# Pairing a minibinder strand with the edge of MreB

An exposed β-strand offers backbone hydrogen bonds to almost any strand that can lie beside it, so specificity has to come from the side chains. At this site on the bacterial rod shape-determining protein MreB, those side chains were a mixture of arginines, an aspartate and nonpolar groups. A binder had to accommodate charge and oily surface within a few residues.

Target sequence: MLQSLLPVYYVQLSPAEVSVLNVKSNVRVRDLPEVALSPGATPSVLAVGRAARQAAAQSGGSWANPFGHPRSLVSDFVLAEAVLKHFVIQAAPAGWKRLMTPSPRMVIHPLGDPEGGYTQVEIRALRELGVATGAAHATVWQGRPLTREELQSGAFPAEGRVLL

Starting 67-residue minibinder: MRVYTFKFDGDVAEVRVYVTEKRDGGRMYYELLLIAQRADGSVFSVTYDVDADKDDLETFIDFIVFR

Folding the sequences together gives this model.
Amino acid sequence: MLQSLLPVYYVQLSPAEVSVLNVKSNVRVRDLPEVALSPGATPSVLAVGRAARQAAAQSGGSWANPFGHPRSLVSDFVLAEAVLKHFVIQAAPAGWKRLMTPSPRMVIHPLGDPEGGYTQVEIRALRELGVATGAAHATVWQGRPLTREELQSGAFPAEGRVLL
Amino acid sequence: MRVYTFKFDGDVAEVRVYVTEKRDGGRMYYELLLIAQRADGSVFSVTYDVDADKDDLETFIDFIVFR
């Protein structure tokens, strides 16, 4: 199947914000990518988003930002999956016809510019996060923000790179 | 800023939606902050950016709240 026939989600990642744009609907979902966990040996997710720290404090639990580590793009894959899945679910089309709609391709755009570039482990982790959160395909882009036309066509501009 | 509040008897206890009109380079859009509190005390938030010329805003709010 041609990738241009799939729905497209554009995922922008930074320590301060994760956003998911449903390109077809032009609906963008975003928040602070923090997650709160219950206390104990087998923690459960208490909160995702800007309320996570307060929820953790009120329950005696802990909180984390899996995209906020100063030296690693994805510091905890399990937590990163939980956070990103929260936004991907909210970006889904109106109604619960999601089961009849093909899984999207995701374009994942980490917004940093680390010295020496992103490592292969980081790029692989992002592709796996895309698939784990519902993508049929995940492409990792580094460069300027992509337009809706570029996202729909899959014709990425010269002002950046698709990371392999 | 407008605020919509929805109360429930199920797994979700309350959803609040805070609506702000925004302008960015001549583009008008709504910023919707959704905060859901579940019956078990867990709390989830997300912000939606939606086009100002989208279908009726209250219909969209019902859609994201009752999905």

All structures and binding effects described here came from computation, not experiment. Each step was compared with the reference, the best design up to that point.

At the start, the binder's fourth strand paired with two target segments, Arg28 to Arg30 and Leu46 to Val48. Its third strand, helix and tail added contacts around them.

## Step 1: T47K+F63Y+R67K

With T47K+F63Y+R67K, the predicted effect was strongly negative, and no reliable pose emerged. Binder Thr47 had touched target Arg30 and Arg50, so a lysine there may have been repelled. Binder Phe63 had rested on target Pro93 and Ala94, and binder Arg67 had hydrogen-bonded to the nearby backbone. Any of the three mutations could have been responsible.

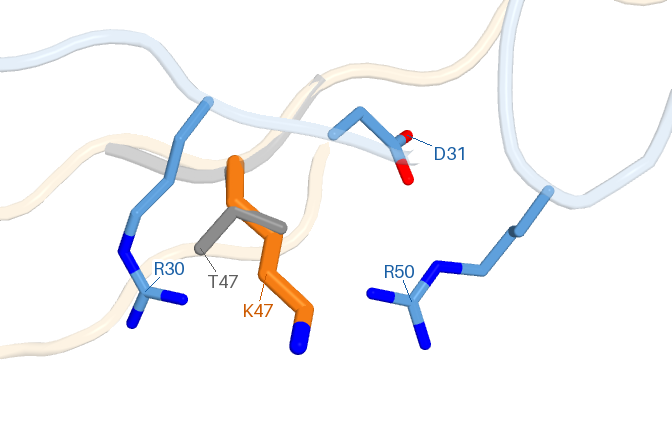
T47K near target Arg30, Asp31 and Arg50, with the old side chain gray, the new one orange and target residues blue. These views use one predicted model apiece and draw its polar contacts as dashes; only those that persist from model to model count as bonds in the text.

## Step 2: V43N+D51E+F63M

V43N+D51E+F63M was predicted to bind far worse, leaving the complex uncertain. Binder Val43 had paired with the backbone of target Leu46 and Val48, a role for which asparagine, a poor strand former, may be less suited. The other mutations lengthened the binder side chain that bonded to target Asn26 and removed the ring beside target Pro93. Their effects could not be separated.

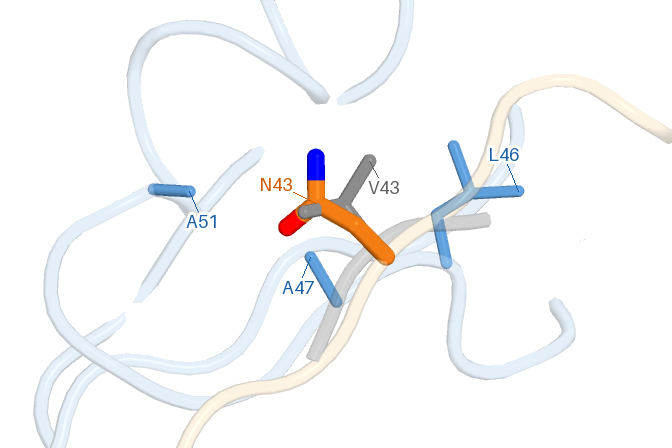
V43N laid onto the reference pose, with target Leu46, Ala47 and Ala51.

## Step 3: L33F

L33F was predicted to impair binding. On the binder's third strand, phenylalanine leaned on target Arg50 as leucine had. Binder Phe44 gained contact with target Ala47, but binder Val46 lost its backbone hydrogen bond to target Asp31. The ring may have nudged the neighboring strand.

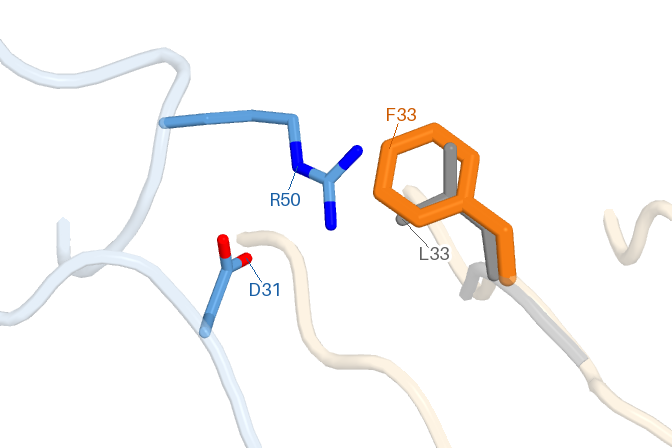
L33F with target Asp31 and Arg50.

## Step 4: D49S

D49S gave a much poorer predicted binder, with no dependable placement. Binder Asp49 had paired with the backbone of target Arg28 and formed a salt bridge with Arg30. Serine could in principle keep the backbone bond, so the missing charge was the likelier cause.

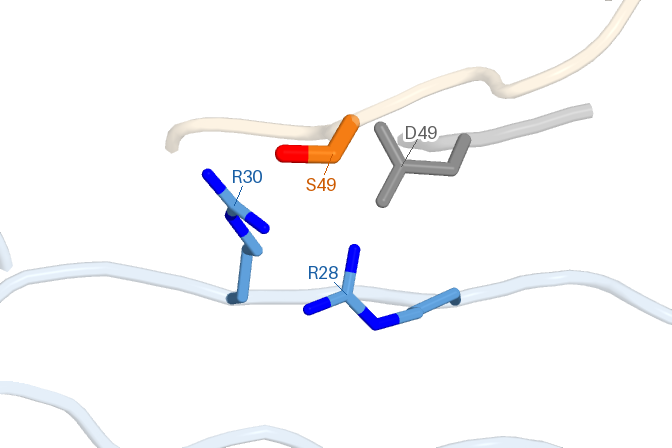
D49S with target Arg28 and Arg30.

## Step 5: D49N

For D49N, the predicted effect was sharply negative, and the binder's position was again unresolved. Asparagine is nearly the same shape as aspartate but is neutral, so it could not replace the salt bridge to target Arg30. Together with the serine result, this suggested that the charge itself mattered.

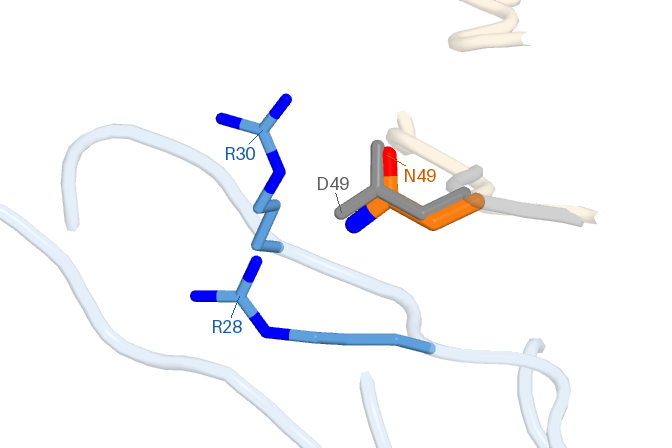
D49N overlaid on the reference pose, with target Arg28 and Arg30.

## Step 6: T47Y+Y48Q+F60Y

T47Y+Y48Q+F60Y was predicted to impair binding severely and yielded no trustworthy complex. Binder Tyr48 had covered target Val27 and Val29 and hydrogen-bonded to Gln90, and glutamine offered much less nonpolar surface. Binder Phe60 had also touched Val27, while binder position 47 now had to fit a ring beside the target arginines. No single mutation could be blamed.

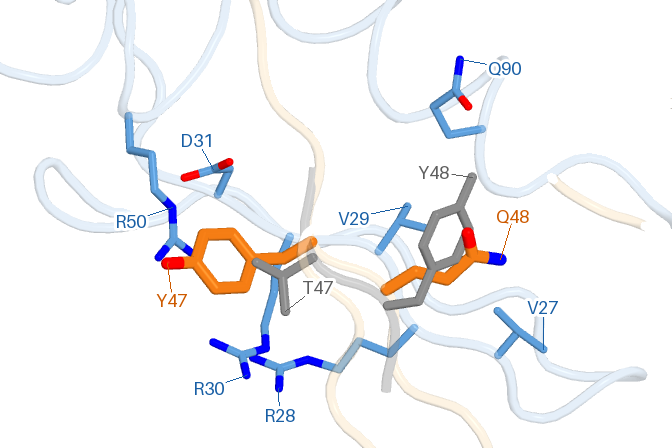
T47Y and Y48Q laid onto the reference pose, with target Val27 through Asp31, Arg50 and Gln90.

## Step 7: Y48F

Y48F was predicted to bind worse. The binder ring still lay against target Val29 and Gln90, but the hydrogen bond to Gln90 and the contact with Val27 disappeared. The hydroxyl probably helped to seat the ring as well as supplying a bond.

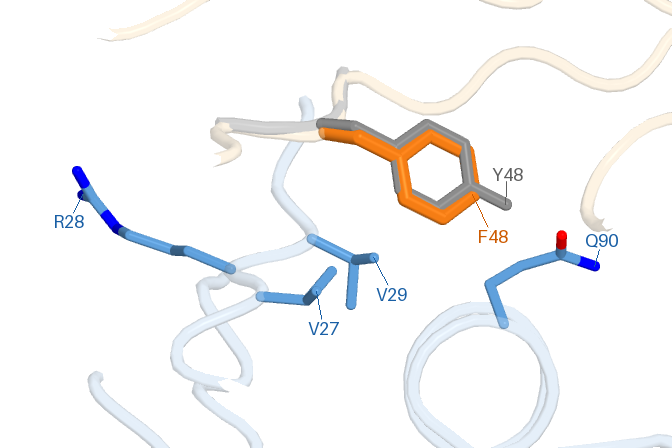
Y48F with target Val27, Arg28, Val29 and Gln90.

## Step 8: L33M

L33M had a negative predicted effect. Methionine touched target Arg50 just as leucine had, and the contacts did not explain the decline.

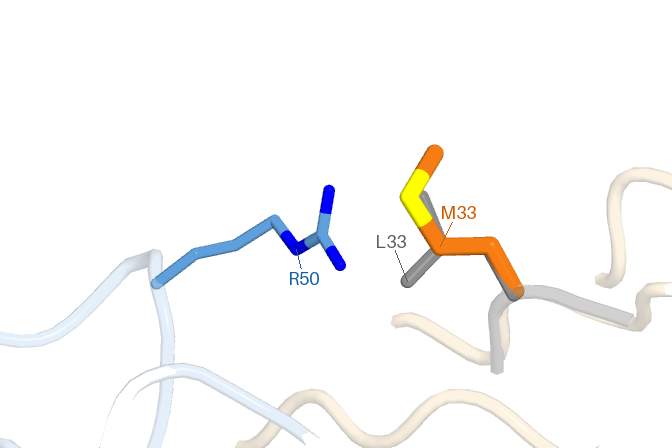
L33M beside target Arg50.

## Step 9: S45T

S45T was predicted to improve binding and became the reference. Binder Thr45 kept serine's hydrogen bonds to target Asp31, Val48, Arg50 and His86. It added another to the Val48 backbone and packed against Arg50. Threonine retains the hydroxyl while adding a β-branch, which favors strand geometry and may have steadied this network.

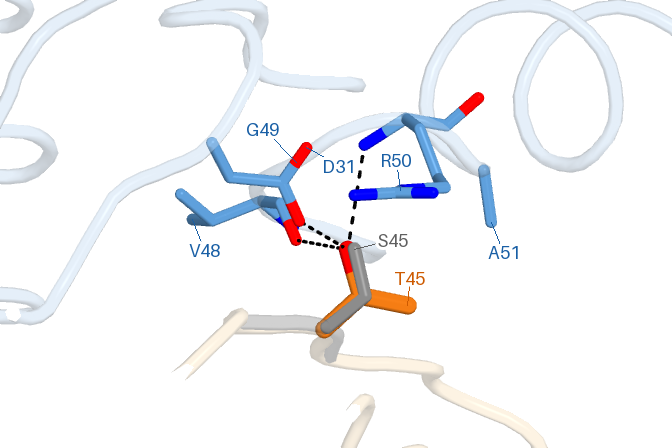
S45T with target Asp31, Val48, Gly49, Arg50 and Ala51.

## Step 10: R27L+L33I+Y48W

R27L+L33I+Y48W was a far poorer predicted binder, and its docking was unclear. Binder Arg27 had only grazed target Asn26, whereas binder Leu33 had lain on target Arg50. Tryptophan at binder position 48 removed the hydroxyl that bonded to target Gln90 and added bulk. It was a plausible culprit, but was not tested alone.

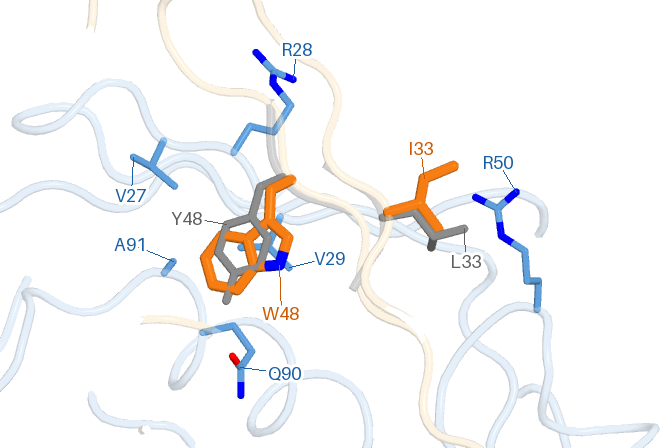
Y48W and L33I with target Val27, Arg28, Val29, Arg50, Gln90 and Ala91.

## Step 11: L33W

L33W was predicted to bind much worse. Tryptophan still reached target Arg50, but packing was lost along the binder's fourth strand: Thr45 from target Arg50, Val46 from Gln90 and Val50 from Val27. The double ring may have been large enough to shift the whole strand.

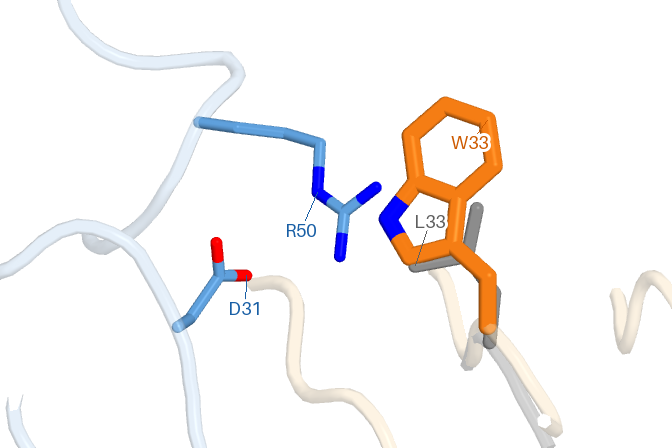
L33W with target Asp31 and Arg50.

## Step 12: R27S+S42M+T47I

R27S+S42M+T47I left predicted binding essentially unchanged and was not kept. Binder Ser27 made no lasting contact, while Met42 spread across target Val45 to Val48. Binder Ile47 held on to target Arg30 but gave up threonine's hydrogen bond to Arg50. Binder Phe44 left target Val45 and Val48 for Gln90, so gains and losses may have cancelled.

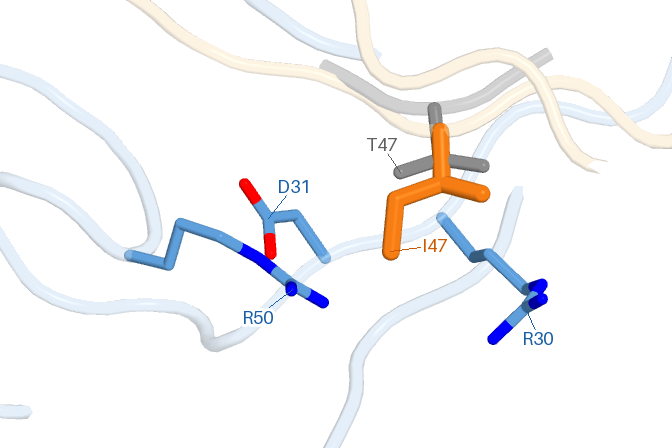
T47I with target Arg30, Asp31 and Arg50.

## Step 13: Y48F

Y48F, now made with binder Thr45 present, had a strongly negative predicted effect. This time no convincing pose remained. The mutation again removed the hydroxyl that bonded to target Gln90, supporting tyrosine in both backgrounds.

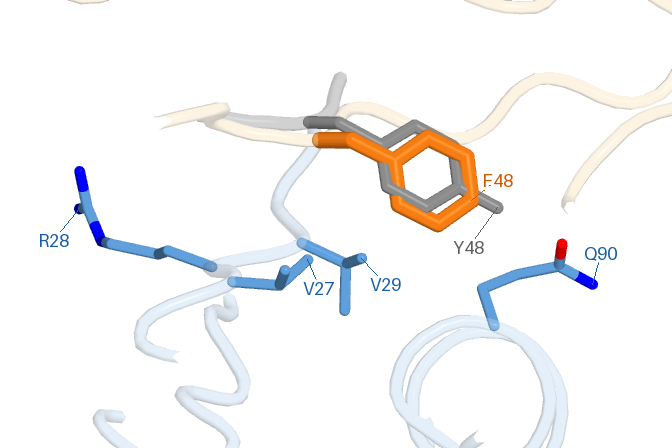
Y48F superimposed on the reference pose, with target Val27, Arg28, Val29 and Gln90.

## Step 14: L33F

L33F, repeated in the Thr45 background, was predicted to bind better and was carried forward. Binder Phe33 lay on target Arg50, while Thr45 stopped packing there. The bond from binder Val46 to target Asp31, lost in step 3, was not lost here. An aromatic face can stack on arginine, but the reversal suggested that any benefit depended on binder residue 45.

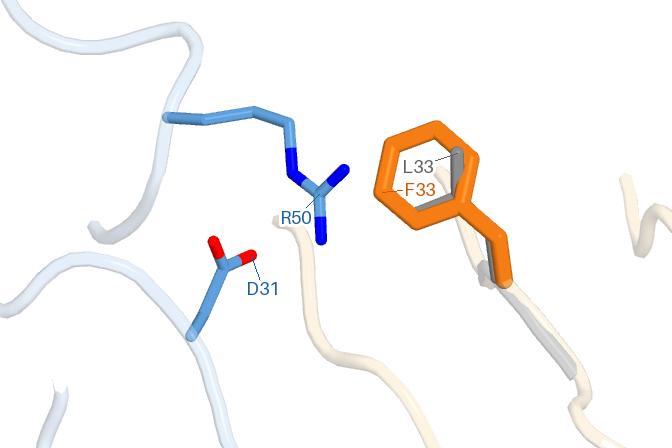
L33F with target Asp31 and Arg50.

## Step 15: R38Y+T47I+D49E

For R38Y+T47I+D49E, the predicted effect was positive, making this the reference. Binder Asp49 had by now formed salt bridges with both target Arg28 and Arg30. The longer glutamate kept them and also packed on Arg28. Binder Ile47 stayed against target Arg30 without bonding to Arg50, and binder position 38 made no persistent contact before or after.

Binder Val43 and Phe44 gained packing on target Ala51 and Ala47, respectively, while backbone bonds from Val43 to target Val48 and Val46 to target Asp31 were lost. The credit belonged to the three mutations jointly.

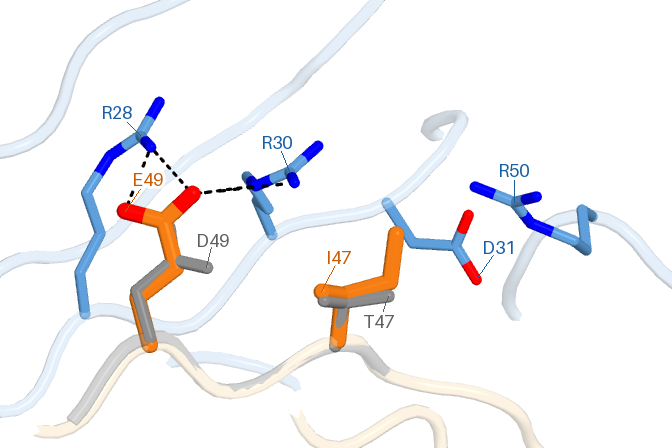
D49E and T47I with target Arg28, Arg30, Asp31 and Arg50.

## Step 16: S42V

S42V was predicted to impair binding and was dropped. Valine touched target Leu46 as serine had. Binder Val43 regained its backbone bond to target Val48 but left Ala51, and binder Glu49 stopped packing on target Arg30. These shifts offered no clear explanation.

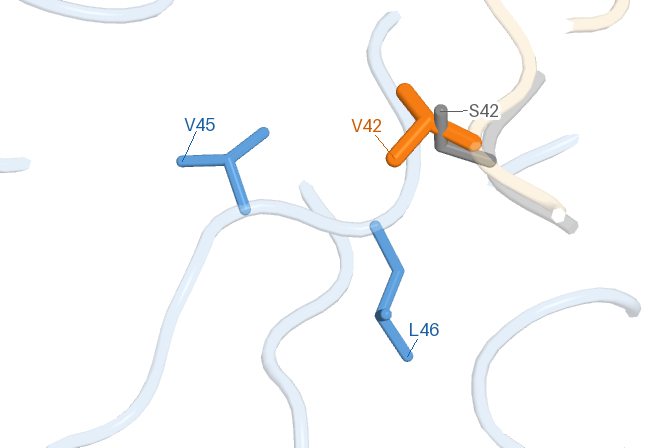
S42V with target Val45 and Leu46.

## The resulting design

The best design came from step 15 and carried L33F+R38Y+S45T+T47I+D49E. It was predicted to bind far better than the start, with a confidently modelled interface.

Final sequence: MRVYTFKFDGDVAEVRVYVTEKRDGGRMYYELFLIAQYADGSVFTVIYEVDADKDDLETFIDFIVFR

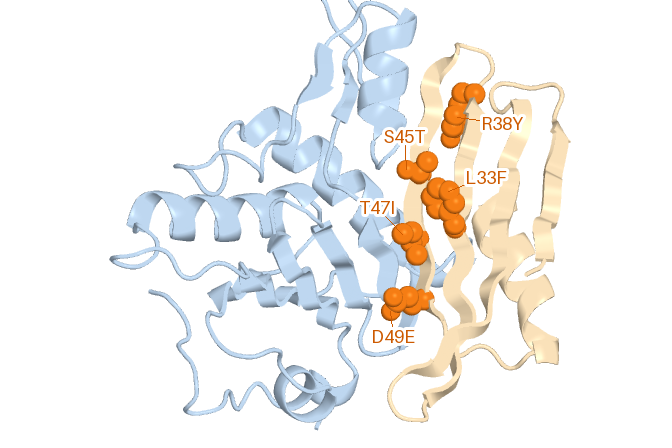
The final complex, with the target pale blue, the binder pale orange and side chains that differ from the start as orange spheres.

## What this target wants

The predictions favored an interface carried by binder strand residues 42 to 50. Position 49 called for a carboxylate facing target Arg28 and Arg30, and position 48 for tyrosine, with its ring on target Val27 and Val29 and its hydroxyl at Gln90. Threonine was preferred at 45, near target Asp31, and phenylalanine at 33 against target Arg50, but only once Thr45 was present.

Position 47 accepted threonine or isoleucine. Binder Phe44, Val46, Val50, Phe60 and Phe63 supplied nonpolar packing, and Glu31 paired with target Arg30, though none was tested alone.

The predictions argued against neutralizing position 49, removing the Tyr48 hydroxyl, or placing methionine or tryptophan at 33 or valine at 42. Lysine or tyrosine at 47 deserved caution too, although each appeared only within a combination predicted to bind far worse.